# Mutating a minibinder against a Verrucomicrobiota thioesterase

The starting design was a helical minibinder of 73 residues, set against a thioesterase from Verrucomicrobiota mainly through its third and fourth helices and the loop between them.

Target sequence, possibly one domain of the protein: MRETALDYFESNRTIFESEMDVRPDDIDMFQHVHASKYQDYVLAARFDQMKRCYGISMEAFMEKGLGWFVRDFSIEYKRSLGLGDRFKVKTWIQDFFRTGVCVHFEIIRKTSDKLCCKGKSHYTMISLTTQRPEPIPEWVLEKYRI

Starting binder: GPTLEDLLEEAKKDPEYREFADFLERIAEEKEKGNPEKAEEILKEAPKVMMEKRILGNFLVLFYGAAKRYINQ

Modelled complex:
């Protein structure tokens, strides 16, 4: 379920980055990364950036009974990654909603600086107890609107 | 949503999830022994375990909800 975007833009939609390597387990028989692994890269980057860049780890959310639920994921593939590649996952919060955020992302091969894919994903804040959407708390918004 | 038992059965089918399945079994065992506080303590370690094993996405949210419901029944 999508809500109308809220005007929380006192932030500059700061772009954060995480660097990763292609793992052997990510590769199909044609020596390129399975399409399904790109979402895993984005999620891993968000876990890293939540703690390192925004200052709220996934563990901290869960200790307060909150979690982030992926509502959707859309991706446009431009160039494949292969064995031996290093890449960057760039993400930023594009929009805030009462109970969620829209995160945009780009994945860039380090050696060539070429865009491999781009897209967006919506995440809803969920109460772990009720499994229902929760308004994003102010203490989270204070950390997230940058 | 899925029960803890549903998630445990799915986790056991995939070798990459085997260590996590053992983690889930520990929670169930403590609850069955009448130690819900211990089960809760074990559950609080779930995010670290999942990040270490790259078990990402909605499985974490679904699992945590299912485990909380199981502990509280």
């Amino acid at each position: 379920m999508r809500e109308t975007a809220l005007d929380y833009f006192e932030s500059n939609r700061t772009i954060f980055e995480s660097e990763m390597d292609v793992r052997p387990d990510d590769i199909d028989m044609f020596q390129h990364v399975h399409a399904s692994k790109y979402q895993d890269y984005v999620l891993a980057a968000r876990f890293d950036q939540m703690k390192r860049c925004y200052g709220i780890s996934m563990e901290a959310f869960m200790e307060k009974g909150l979690g982030w639920f992926v509502r959707d994921f859309s991706i446009e593939y431009k160039r494949s990654l292969g064995l031996g590649d290093r890449f960057k996952v760039k993400t930023w919060i594009q929009d805030f909603f009462r109970t969620g955020v829209c995160v945009h992302f780009e994945i860039i091969r380090k050696t060539s600086d070429k865009l491999c894919c781009k897209g967006k994903s919506h995440y809803t804040m969920i109460s772990l107890t009720t499994q229902r959407p929760e308004p994003i708390p102010e203490w989270v918004l204070e950390k997230y609107r940058i | 949503g899925p029960t803890l038992e549903d998630l445990l059965e799915e986790a056991k089918k995939d070798p990459e999830y085997r260590e996590f399945a053992d983690f889930l079994e520990r929670i169930a065992e403590e609850k069955e022994k009448g130690n819900p506080e211990k089960a809760e303590e074990i559950l609080k370690e779930a995010p670290k375990v999942m990040m270490e094993k790259r078990i990402l996405g909605n499985f974490l949210v679904l699992f945590y909800g299912a485990a909380k419901r199981y502990i509280n029944q």

From helix 3, the binder's P47 lay against target E59 and M62, and M51 against target F47. In the loop, R54 met target R23, while L56 covered target D40, L43 and A44. On helix 4, N58, V61 and L62 gathered around target F69, and L60 and Y64 shared target M62.

Every structure and outcome here reflects how a prediction model saw the interface, and none was measured at the bench. Each design was built on the best so far, the baseline, and compared with it. Mutations always refer to the binder.

## G1S and K68L

Neither G1, at the N-terminus, nor K68, on helix 4, had a steady contact with the target. Carrying G1S and K68L, the binder was predicted to attach more firmly, and this became the baseline. L68 settled against target T129, and S1 grazed Q131. Leucine plausibly suited the threonine's methyl group better than a charged lysine did, though the two mutations were not separated.

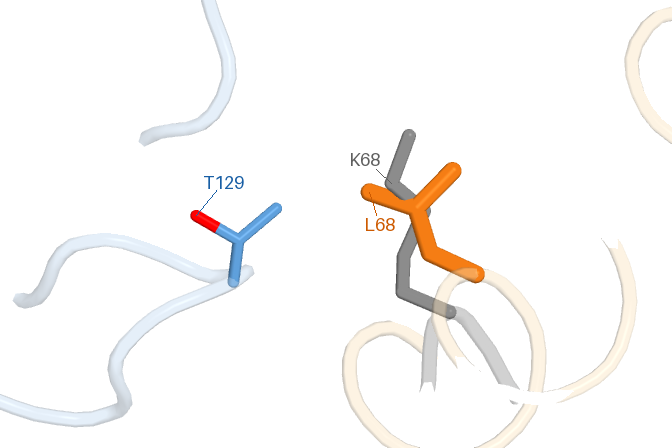
K68L beside target T129, with the old side chain in gray, the new one in orange and target residues in blue. Dashes in these pictures mark polar contacts in a single prediction; the text goes by what most predictions agree on, which may be fewer bonds.

## P47H and N58Y

P47 rested on target E59 and M62, while N58 lay against target F69 and V70 and hydrogen-bonded to the V70 backbone. Predicted affinity following P47H and N58Y turned out far lower, and both were discarded. The binder could not be placed reliably. Either ring may have been too bulky, and tyrosine could hardly have reproduced asparagine's short reach to the backbone.

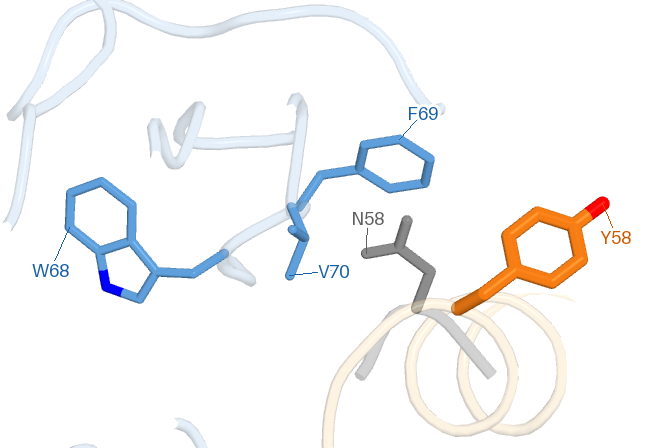
N58Y laid onto the baseline pose, with target W68, F69 and V70.

## L62N

The binder's L62, on helix 4, only brushed target F69 and Q131 in this baseline. Given L62N, modelled binding stayed about level, and the baseline was unchanged. Asparagine brushed the same pair. Elsewhere, S1 closed on target Q131 and R54 formed a salt bridge with target D26, while V61 left F69. The leucine had apparently contributed little that a polar residue could not.

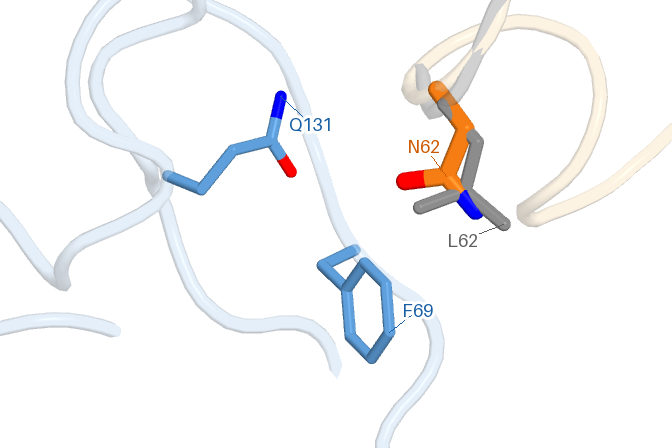
L62N with target F69 and Q131.

## S1A and R54E

S1 lightly touched target Q131, and R54 lay against target R23, bringing two positive charges together. With S1A and R54E, the binder was expected to hold less firmly, and neither was kept. E54 did form a salt bridge with R23, and L62 moved onto target F69, but A1 had no steady contact. Losing the serine or arginine's long side chain may have outweighed the better charge pairing.

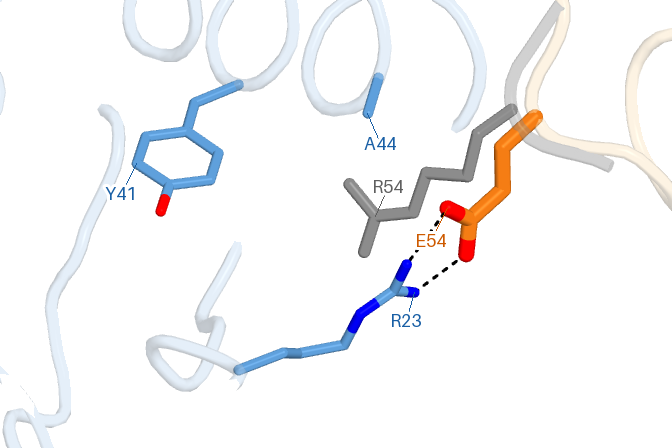
R54E with target R23, Y41 and A44.

## L56I and L60Q

The loop's L56 sat on target L43, A44 and F47, and L60 of helix 4 on target M58 and M62. Computed affinity after L56I and L60Q came out lower, so the baseline stood. I56 traded A44 for D40, and Q60 traded M58 for F47. Both still reached the target, but a differently branched side chain or a polar amide probably fitted this greasy surface less well.

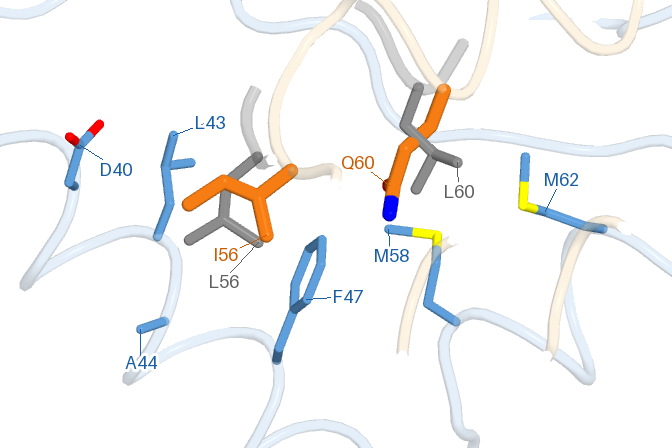
L56I and L60Q with target D40, L43, A44, F47, M58 and M62.

## K44Y and Y64R

K44, on helix 3, skimmed target E59, and Y64 lay against target M62 and L128. Given K44Y and Y64R, predicted binding dropped sharply, and the pair was set aside. No dependable binding arrangement emerged. Putting a charge between methionine and leucine could have been costly, as could removing a lysine near the target's glutamates.

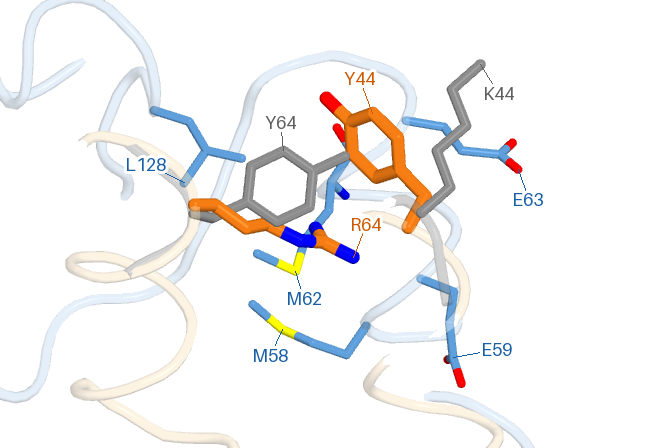
Y64R and K44Y laid onto the baseline pose, with target M58, E59, M62, E63 and L128.

## R54Y and G57Y

Both positions were in the loop, R54 against target R23 and G57 just reaching target L43. Carrying R54Y and G57Y, the binder was predicted to attach far less firmly, and neither went forward. Its position on the target became uncertain. Two aromatic rings may have crowded the loop, which may also have needed glycine's backbone freedom.

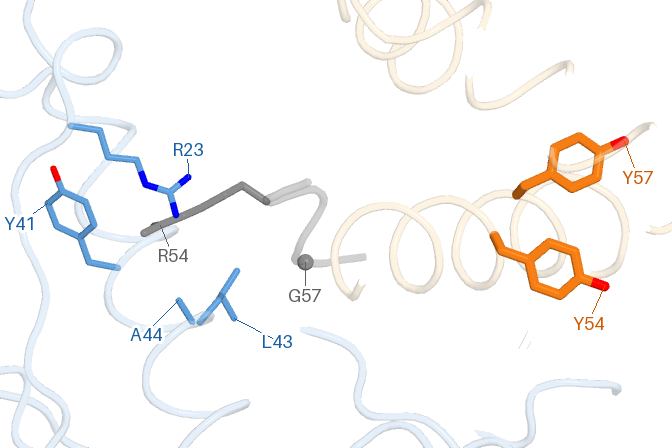
R54Y and G57Y laid onto the baseline pose, with target R23, Y41, L43 and A44.

## K48R

K48, on helix 3, made a glancing contact with target E59. Modelled affinity following K48R was essentially unchanged, and lysine stayed. Arginine made the same faint contact, as one might expect when swapping long, positive side chains at the margin of an interface.

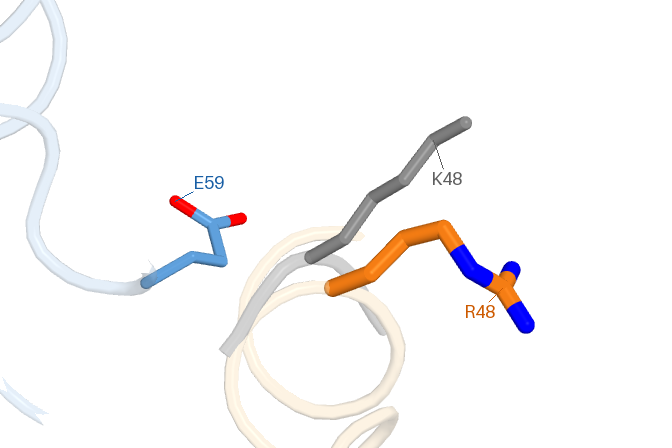
K48R beside target E59.

## K48R and N58P

K48R came next with N58P, which replaced the asparagine lying on target F69 and bonded to the V70 backbone. With this pair, computed binding fell steeply, and the baseline remained. No convincing complex was found. Since K48R alone had been neutral, proline was the likely cause: it cannot donate a hydrogen bond, and it constrains the backbone near the start of helix 4.

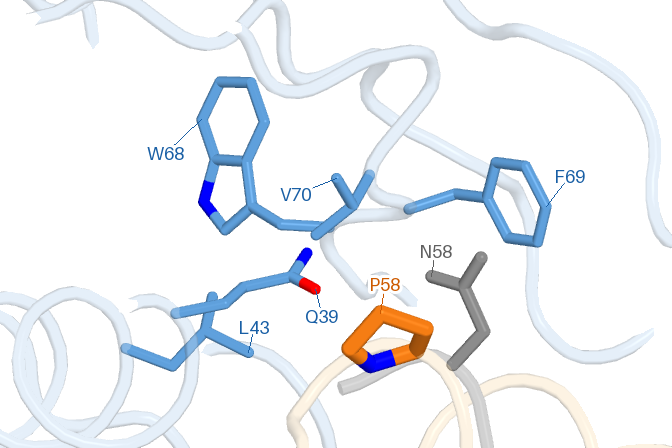
N58P with target Q39, L43, W68, F69 and V70.

## P47A

The binder's P47 sat within helix 3, against target E59 and M62. Carrying P47A alone, the binder was predicted to attach far more firmly, and this became the baseline. Alanine itself hardly reached M62, but the binder's M51 now lay against both E59 and M62, and S1 against Q131. Meanwhile L60 left target M58 and V61 left F69. Replacing proline with a small, helix-friendly residue probably let helix 3 settle and bring M51 closer.

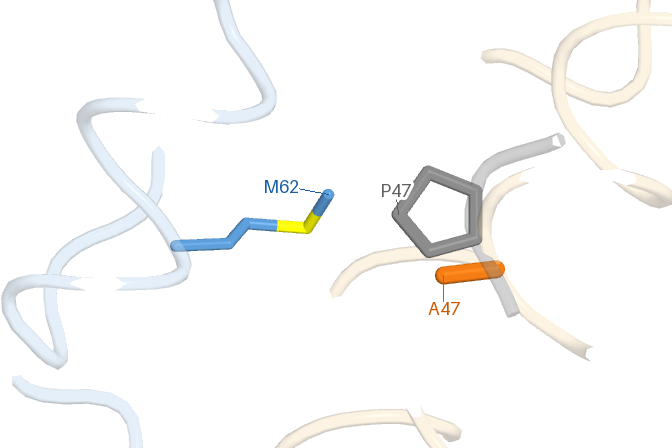
P47A beside target M62, with the old binder laid onto the new pose.

## K13R and L62N

K13, on helix 1, had no steady target contact, while the binder's L62 now rested on target F69. Predicted affinity following K13R and L62N turned out higher, and both entered the baseline. R13 stayed clear of the target, but N62 and the binder's R69 each gained a hydrogen bond to target Q131. L62N had been neutral before, so P47A may have positioned it better, though an indirect effect of K13R could not be excluded.

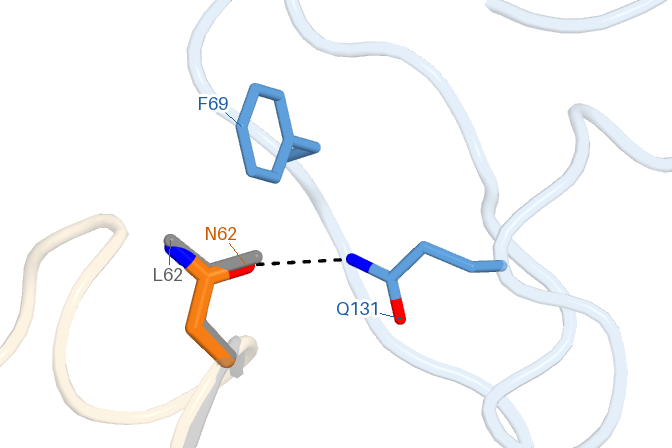
L62N with target F69 and Q131.

## R54L and L60I

R54 now lay along target R23 and A44, and L60 on target F47 and M62. Given R54L and L60I, modelled binding dropped a long way, and neither was retained. L54 scarcely reached R23, and I60 kept only M62. S1 gained a hydrogen bond to target Q131, but N62 lost its own, and M51 left target M62. Both replacements seemed to cover less of the target.

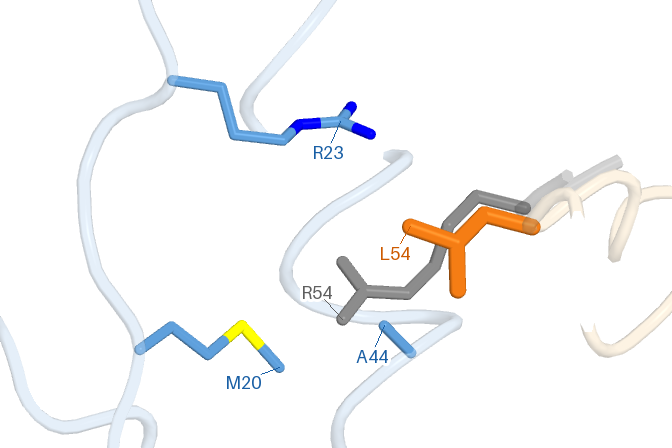
R54L with target M20, R23 and A44.

## L56W and N62Y

L56 occupied the patch formed by target L43, A44 and F47, and N62 was hydrogen-bonded to target Q131. With L56W and N62Y, the binder was expected to hold much less firmly, so the baseline stood. W56 met the same residues, while Y62 gave up the hydrogen bond to lie against target F69. Although M51, V61 and L68 gained contacts, R54 left target R23 and A44, and K44 left E63. The larger rings may have shifted the binder on its site.

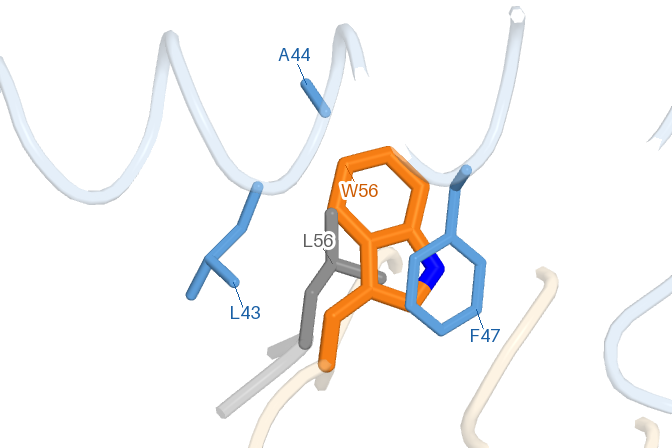
L56W with target L43, A44 and F47.

## L56M and Y64R

These mutations replaced the leucine on target L43, A44 and F47 and the tyrosine on target M62 and L128. Computed affinity after L56M and Y64R came out far lower, and both were dropped. The model could not settle on a placement. Having now appeared in two such designs, Y64R was the stronger suspect, although it was never tried alone.

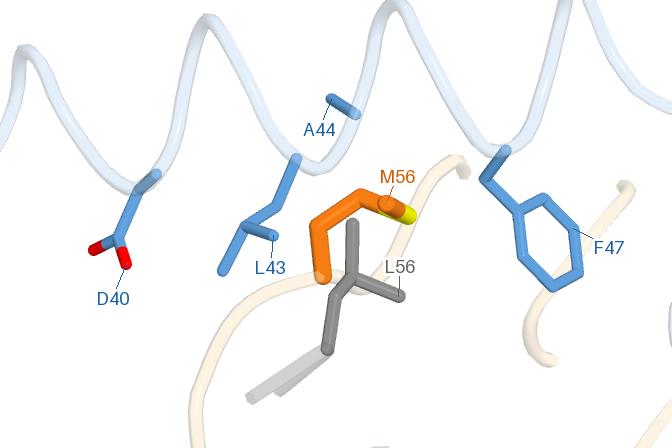
L56M with target D40, L43, A44 and F47.

## G65K and R69A

On helix 4, G65 grazed target L128. R69 lay against target T129 and Q131, hydrogen-bonding to Q131 and the L128 backbone. Given G65K and R69A, predicted binding fell heavily, and neither was adopted. K65 reached L128 and Q131, and L68 moved onto L128, but A69 retained only a trace of contact with Q131. S1, K44 and M51 also lost contacts. Arginine's hydrogen bonds were probably missed, and lysine may have crowded the space glycine had left.

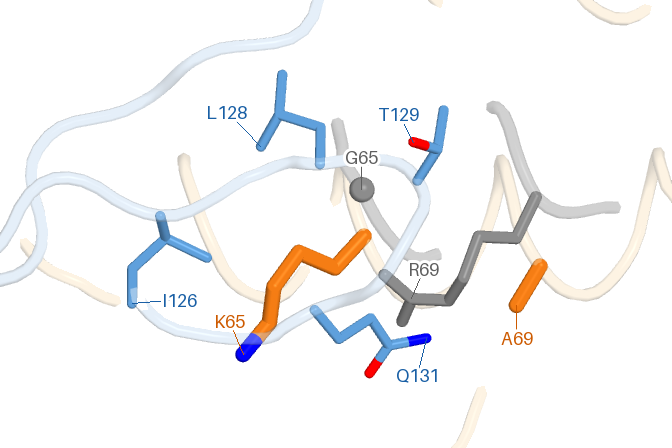
R69A and G65K with target I126, L128, T129 and Q131.

## L60A and L68F

L60 spanned target F47 and M62, whereas L68 by now only skimmed target L128. Carrying L60A and L68F, the binder was predicted to attach far less firmly, leaving the baseline in place. A60 had no steady contact, and F68 merely brushed target T129. The binder's K44, M51 and R54 also came away from target E63, M62 and A44, respectively. Alanine likely left a hydrophobic gap that the distant phenylalanine could not fill.

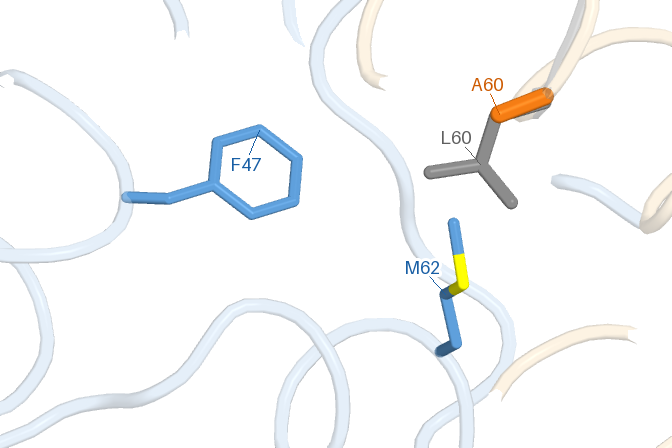
L60A with target F47 and M62.

## What this target wants from a binder

The best design carried G1S, K13R, P47A, L62N and K68L. It had a confidently modelled interface and was predicted to bind far better than the start.

Final binder: SPTLEDLLEEAKRDPEYREFADFLERIAEEKEKGNPEKAEEILKEAAKVMMEKRILGNFLVNFYGAALRYINQ

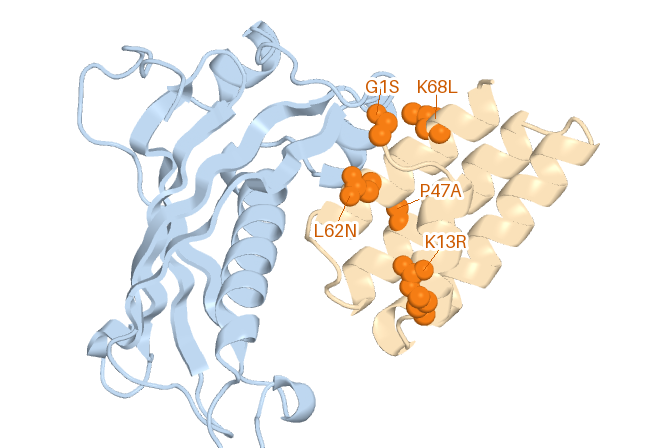
The final complex, with the target in pale blue, the binder in pale orange and side chains differing from the start as orange spheres.

The predictions favored a hydrophobic center, with binder M51, L56, L60 and Y64 covering target L43, A44, F47, M62 and L128. Leucine was preferred at 56 and 60, and tyrosine at 64. At 47, a small alanine in place of proline gave the clearest gain from a single mutation, apparently by letting M51 fit better.

Around that center, they favored polar side chains of the right reach: N58 for the target's V70 backbone, N62 for Q131, and R69 for Q131 and the L128 backbone. The long R54 was also favored despite lying beside target R23, while position 48 accepted lysine or arginine.

The predictions argued against proline at 58, a charge at 64, shortening 60 or 69, and bulky rings in the loop or at 58. Most of those mutations came in pairs, so the individual warnings remain inferences.